Target, a transposase family protein from Bacillaceae: MRETLKQLDSRLNVVYIIHHSQLLELVVFLESKSSKCPECNDYTSKRHSAYMRKIFDLPFQNKAVILHVKSYKWFCENDTCKRKIFTERLPWIDCHRRTKRLEEALRTIVFSTSAVQAEHVCRSLKMPVSHDTLLRLVYRTSLLRRESPFHRYR

Starting design, a minibinder of 88 residues: GEEEESEEEEEKLIDAFEMALFVLEIMGRSILEAAKEGSSSVKKKVKQLKEMLEILKELYERVAKNNPRLRKRYERVMKFLTKVLEAL

A model of the two together, with the target as the first chain:
């Protein structure tokens, strides 16, 4: 498990693991002393506050995985920047709810099969995605493939 | 020097306190879920929670007792955990 997490970010450290029958919850933190403002790109080391982010990741050993990532809000120290406080940006997180690697796997499944089969595959692989999210992914995939003879999604 | 080392040590203790609060909140929710499922793991989870609570209380006395923001967070988490334990 630790090596799999270091592929996401080498700064990740596991503090605690909570075991469930179908789910692993990992409490992790990042060894980070600075962050880059998304508006002005200046670095700051002045922390505002800490909070937890709930991020879904690829399944591990037939269990779904949730990462609870201790994250920081930071003060932007650039007086000319309109941003005063910002959240830490992590390049391996998509849409604030999933890792990019999970998102890529979901897109691959949705692109490769029908909506019914995509739902079945995700359930079987322990990929915790909401029904609404799956439908949106399927719909977007159907639009991208509408020149295919198999574009039958209503 | 000694002031710089003391400030760094206090900052690490505050980070540990905040992490303990986050872990305990997640552990509390895990206990509630296990209890609803009738899981045999509830007793083990409660034991782990109580062990972490002892660590939190020690950290509280060192860094949070006289800090209103940290004290308020502590009280909120302790209220939640009390409700979790009473629900068992």

The site lay mostly on target strands, which presented Val15, Tyr16, Ile18, Val27 and Met52 alongside His19, Glu25, His68, Lys70 and Tyr72, with His20 and Ser21 in a loop. The binder met this surface mainly through its first helix. Binder Met19, Phe22, Val23, Ile26 and Met27 made the nonpolar contacts, Asp15 and Glu18 formed salt bridges, and Gln48 added a hydrogen bond from the second helix. Computation, not experiment, underlies every structure and binding effect reported here.

The first design made one edit to the starting binder, Thr82Ala, at a third-helix residue with no lasting contact with the target. The predicted outcome for binding was essentially no change. Ala82 also stayed clear of the target, which probably explains why losing the hydroxyl and methyl groups mattered so little. The starting design remained the running best.

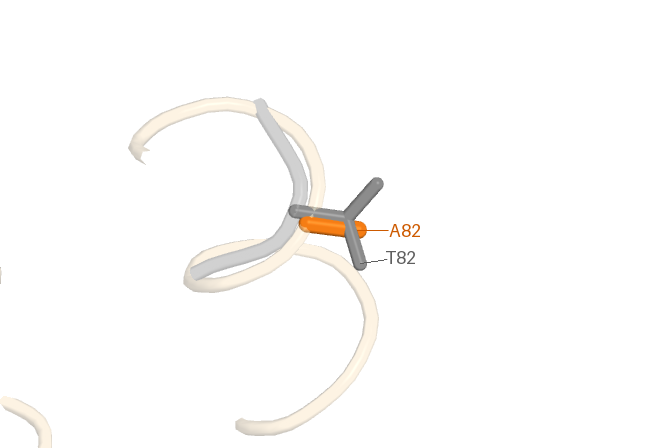
Thr82Ala is shown with the old side chain gray and the new one orange; target residues, blue in the close-ups, are here too distant to be drawn. These views use one predicted model apiece and draw its polar contacts as dashes; only those that persist from model to model count as bonds in the text.

The Ser30Gly design was built from the running best, where the first-helix serine grazed target Ile18 and His20. It was predicted to be the weaker binder and was dropped. Gly30 kept only a faint contact with target His20. Glycine has no side chain and makes a helix more flexible, and either effect could have accounted for the loss.

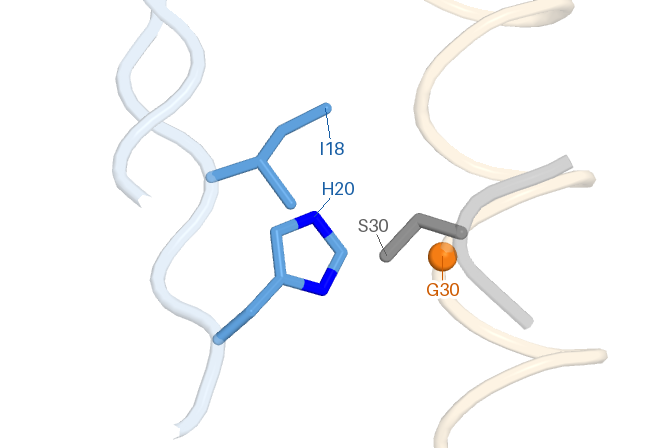
Ser30Gly is shown with target Ile18 and His20.

Gln48Asp replaced the second-helix glutamine that hydrogen-bonded to target Tyr16. Versus the running best, this design was modelled as the stronger binder, and it became the new running best. Asp48 only brushed target Tyr16, but binder Met52 now lay against that ring. The shorter side chain may have let the second helix settle against the tyrosine, exchanging a hydrogen bond for nonpolar contact, although the new negative charge could also have contributed.

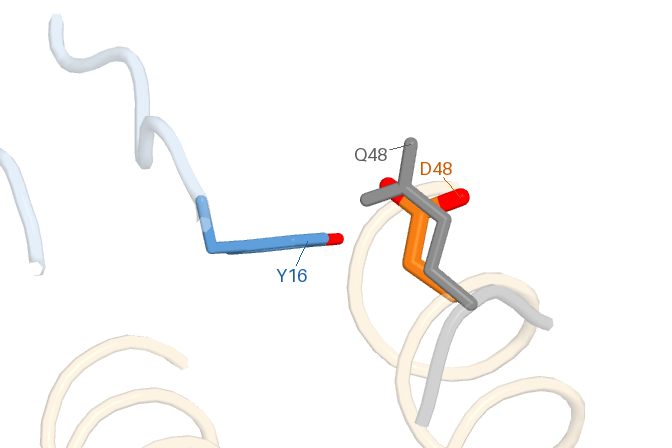
Gln48Asp is shown with target Tyr16.

Val23Pro altered a first-helix residue that rested against target Tyr16 and Val27. The computed call was far worse, and the edit was discarded. The binder could not be placed reliably on the target, so there were no new contacts to read. Proline lacks the backbone amide hydrogen that a helix relies on, and it probably distorted the segment carrying most of the interface.

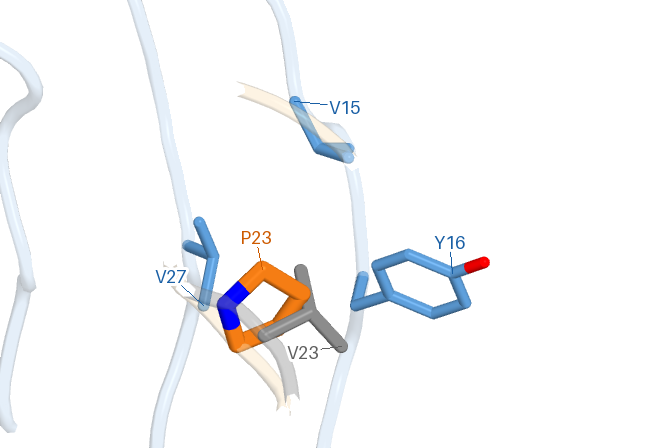
Val23Pro is shown with target Val15, Tyr16 and Val27.

Met19Phe changed the first-helix methionine that lay among target Val15, Phe29 and Lys70. Were the binder to take on this edit, the expected result would be a large loss of binding, so Met19 stayed. No dependable bound arrangement emerged. Both residues are hydrophobic, which suggests that shape mattered: methionine can bend to follow a surface where a broad, rigid ring may not fit.

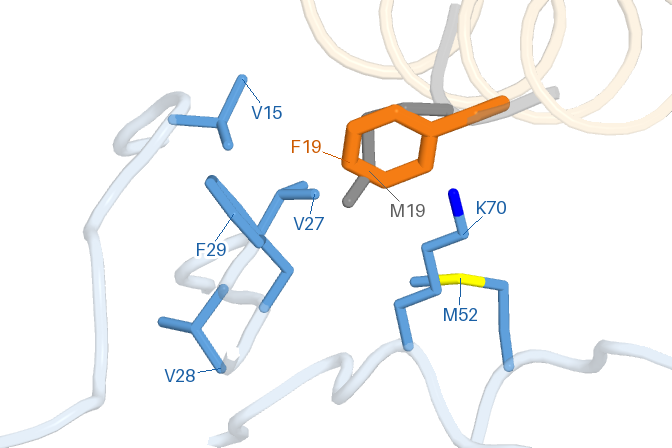
Met19Phe is shown with target residues including Val15, Val27, Phe29 and Lys70.

Another edit, Val23Phe, was made at the binder valine that contacted target Tyr16 and Val27. The predicted outcome for binding was a steep decline, and the running best was kept. The position of the binder on the target became uncertain. Phenylalanine is compatible with a helix, so the likelier problem was bulk, with too little room for a ring between the helix and the target strands.

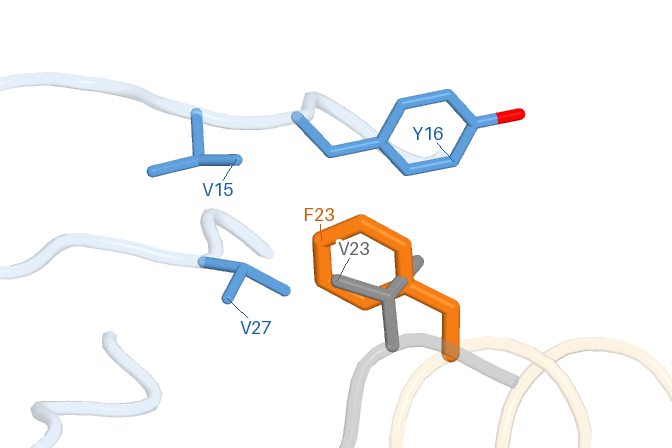
Val23Phe is shown with target Val15, Tyr16 and Val27.

The Asp15Glu + Glu18Tyr design was built from the running best. There, binder Asp15 formed a salt bridge with target Arg47 and a backbone hydrogen bond with target Lys70, while binder Glu18 by now only skimmed target Ala50 and Lys70. The design was predicted to be neither stronger nor weaker, and neither edit was carried forward.

Glu15 formed a salt bridge with target Lys70 and a hydrogen bond with target Tyr72, whereas Tyr18 found no regular partner. Binder Met19 exchanged target Phe29 for Val27, and binder Phe22 exchanged target Ala50 and Tyr51 for Val27 and His68. These gains and losses may have cancelled, but the effects of the two edits could not be separated.

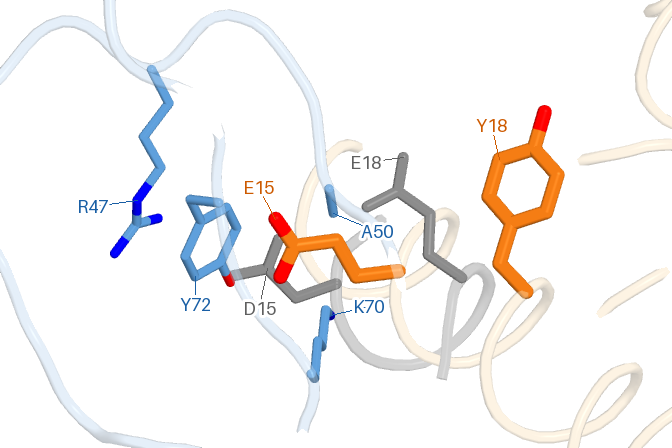
Asp15Glu + Glu18Tyr is shown with target Arg47, Ala50, Lys70 and Tyr72.

Phe22Tyr added a hydroxyl to the first-helix ring that sat against target Ala50, Tyr51, Met52 and Lys70. Versus the running best, it was computed to be the stronger binder, and the edit was carried forward with Gln48Asp.

Tyr22 lay against target Val27, Met52 and His68 and hydrogen-bonded to that histidine. Binder Asp15 switched its salt bridge from target Arg47 to Lys70, binder Met19 traded target Phe29 for Met52, and binder Ile26 reached target Glu25. Tyrosine probably suited this spot because it kept an aromatic face for the nonpolar residues while offering the histidine a polar partner. The neighbouring shifts may have helped too.

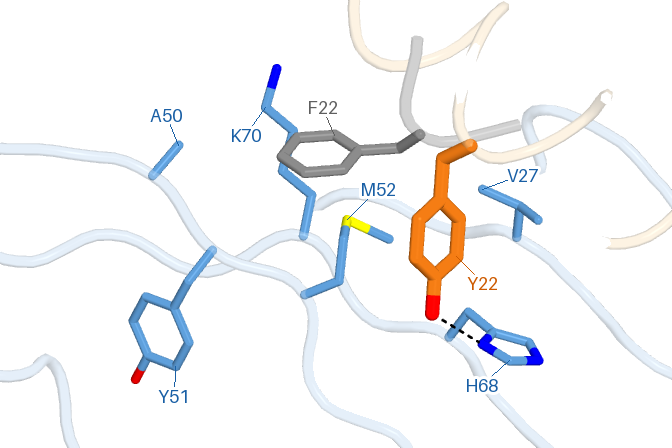
Phe22Tyr is shown with target Val27, Ala50, Tyr51, Met52, His68 and Lys70.

Met19Gln + Ile26Thr made two first-helix residues more polar. Met19 had touched target Val15, Val27, Met52 and Lys70, and Ile26 had touched target Ile18, Glu25 and His68. The predicted call was far worse, and the pair was set aside. The design yielded no trustworthy model of the complex. A less hydrophobic binding face was a plausible cause, though this design alone could not apportion the loss between the edits.

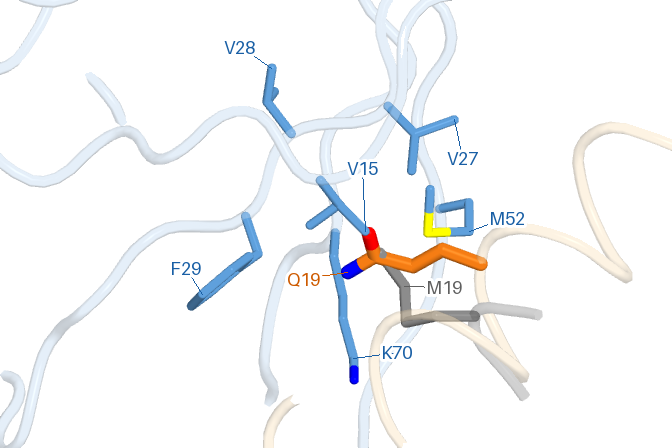
The Met19Gln edit of this pair is shown with target residues including Val15, Val27, Met52 and Lys70.

Glu7Pro fell early in the first helix, at a glutamate that made no consistent contact with the target. Were the binder to adopt it, no appreciable change in binding would be expected, and the running best stood. Pro7 did not engage the target either. Proline was probably tolerated here, unlike at binder position 23, because it sat outside the interface and near the start of the helix, where it disrupts less backbone hydrogen bonding.

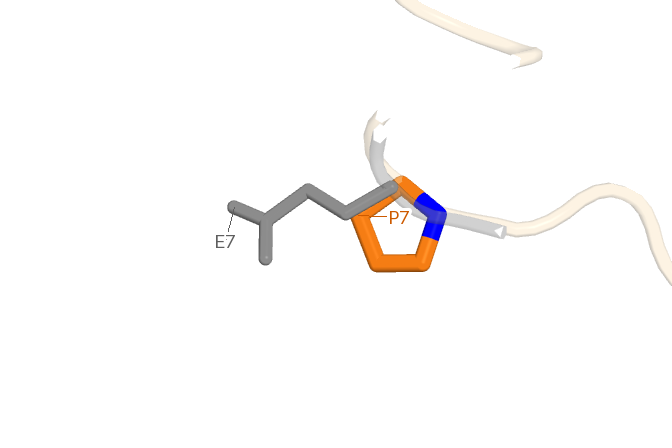
Glu7Pro is shown, with no target residue near enough to be drawn.

Met19Gln was then made alone, again replacing the methionine that contacted target Val15, Val27, Met52 and Lys70. The modelled outcome for binding was a large decline, and the edit was not kept. Gln19 made only glancing contact with target Val15, Phe29 and Lys70, and binder Tyr22 lost touch with target Val27. Glutamine is about as long as methionine, so its polar amide probably fitted poorly on this nonpolar patch. This edit could by itself have explained the earlier paired loss, leaving the effect of Ile26Thr unknown.

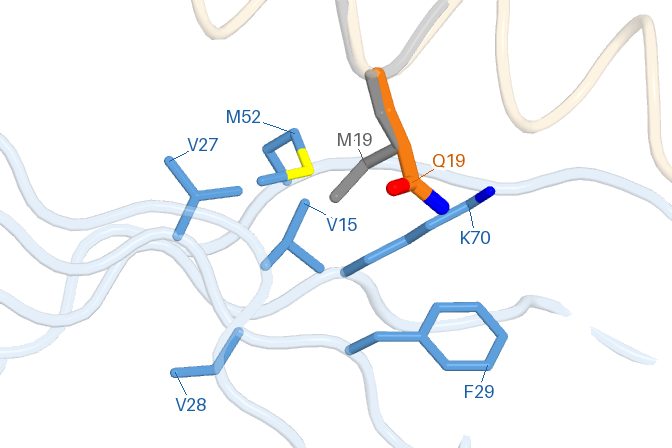
Met19Gln is shown with target residues including Val15, Val27, Phe29, Met52 and Lys70.

The Ser30Met design was built from the running best, whose serine lightly touched target Ile18, His19 and His20. It was predicted to be a much weaker binder and was discarded.

Met30 pressed against target Ile18 and His20. Binder Asp15 gained a hydrogen bond to target Tyr72, and binder Glu18 a salt bridge to target Lys70. However, binder Met19 moved from target Met52 to Phe29, binder Tyr22 lost target Val27, and binder Ile26 lost target Glu25. The longer side chain may have nudged the helix out of its preferred position, at a cost that the new contacts did not repay.

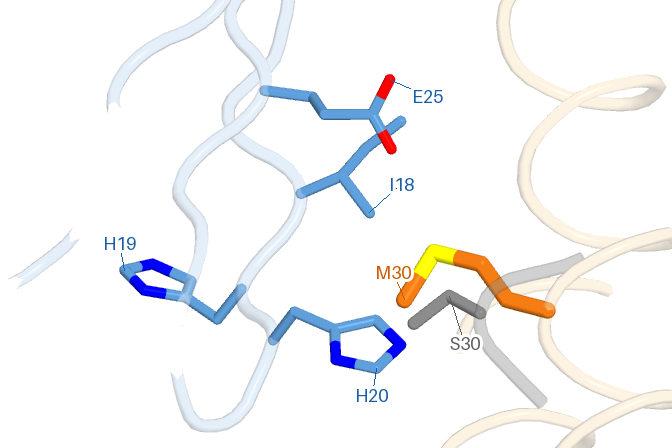
Ser30Met is shown with target Ile18, His19, His20 and Glu25.

Met19Lys + Glu37Tyr replaced the binder methionine lying on target Val15, Val27, Met52 and Lys70, together with a first-helix glutamate that just reached target Ser21. Versus the running best, this design was computed to be far weaker, and neither edit was retained. No reliable binding position was found. A positive charge on a nonpolar patch beside target Lys70 would be unfavourable, in keeping with the other losses at binder position 19, but a contribution from Glu37Tyr could not be excluded.

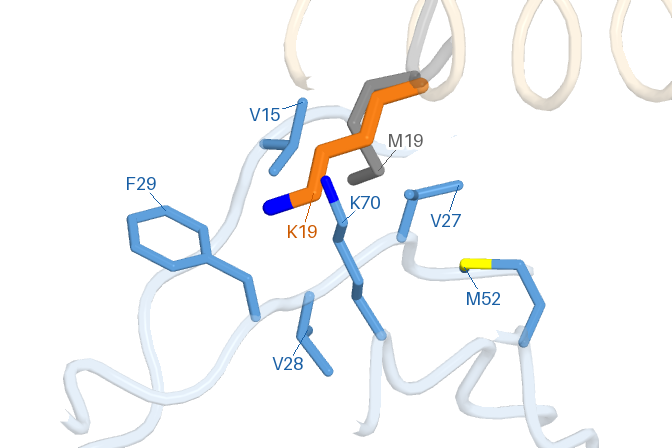
Met19Lys is shown laid onto the earlier design's pose, with target residues including Val15, Val27, Met52 and Lys70.

Met52Gln changed the binder's own Met52, the second-helix residue resting on target Tyr16. The computed call was no real difference, so the running best kept its methionine. Gln52 rested on the same ring, and binder Asp15 picked up a salt bridge with target Arg47 and a hydrogen bond with target Tyr72. A side chain of similar length seemed to suffice here, although the same substitution had been costly at binder position 19.

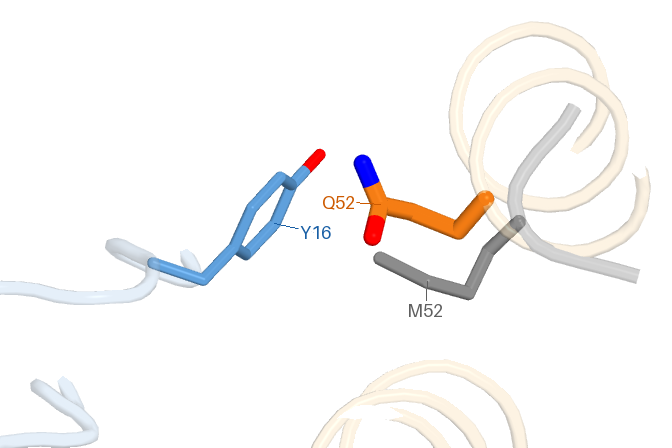
Binder Met52Gln is shown with target Tyr16.

Ser30Asn put an amide in place of the serine hydroxyl, at the binder position that skirted target Ile18, His19 and His20. Were the binder to take on this edit, the predicted result would be a loss of binding, so Ser30 stayed. Asn30 made fuller contact with target Ile18 and His20 and hydrogen-bonded to His20, so the contacts did not explain the decline. Crowding, or asparagine's modest tendency to form helices, may have been responsible.

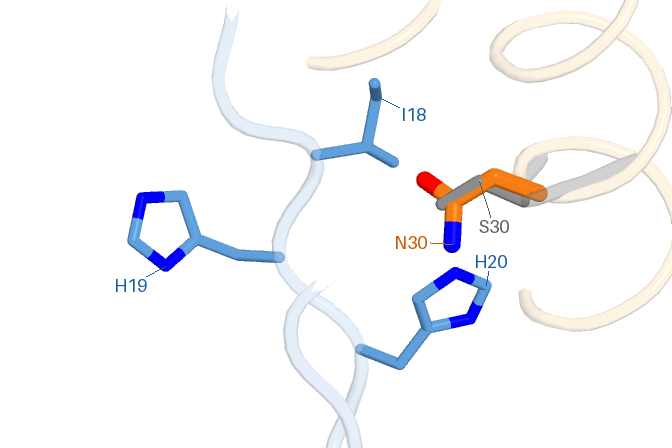
Ser30Asn is shown with target Ile18, His19 and His20.

A paired edit was made to the binder: Val23Ile + Ile26Leu. Val23 had contacted target Tyr16 and Val27, and Ile26 had contacted target Ile18, Glu25 and His68. The predicted outcome for binding was an improvement, and the design became the running best.

Ile23 kept the valine's partners, while Leu26 kept target Ile18 and His68 but left Glu25. Binder Met27 gained target Ile18, binder Met19 lost target Met52, and binder Tyr22 lost target Val27. An extra carbon at one position and a moved branch at the other may have refined the hydrophobic fit, but neither edit was tested alone.

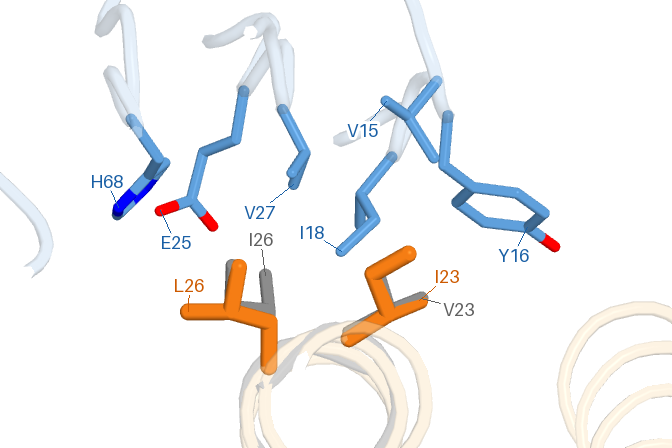
Val23Ile + Ile26Leu is shown with target Val15, Tyr16, Ile18, Glu25, Val27 and His68.

That design was the best overall. It carried Phe22Tyr + Val23Ile + Ile26Leu + Gln48Asp and was predicted to bind far better than the starting design, with a confidently modelled interface.

Final design: GEEEESEEEEEKLIDAFEMALYILELMGRSILEAAKEGSSSVKKKVKDLKEMLEILKELYERVAKNNPRLRKRYERVMKFLTKVLEAL

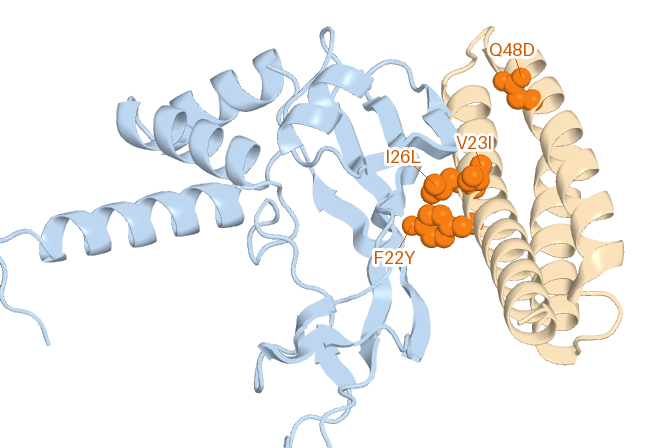
The whole final complex is shown with the target pale blue, the binder pale orange and the side chains that differ from the start as orange spheres.

Against this target, the predictions favoured a helix with a closely fitted hydrophobic face, carried by binder positions 19, 22, 23, 26 and 27. Position 19 did best with flexible, nonpolar methionine against target Val27 and Lys70, and position 22 with tyrosine, lying on target Met52 and hydrogen-bonding to target His68. Binder Ile23 and Leu26, favoured as a pair, joined Met27 in covering target Tyr16, Ile18, Val27 and His68. Around that face, binder Asp15 paired with target Lys70, and binder Lys45 hydrogen-bonded to the backbone of target His19. In the second helix, aspartate was preferred to glutamine at position 48, while either methionine or glutamine at position 52 served against target Tyr16.

The predictions argued against a ring or a polar side chain at binder position 19, and probably a charged one, and against proline or a bulky ring at position 23. At binder position 30 they favoured keeping the small serine over glycine, asparagine or methionine, even though the larger side chains touched the target more fully.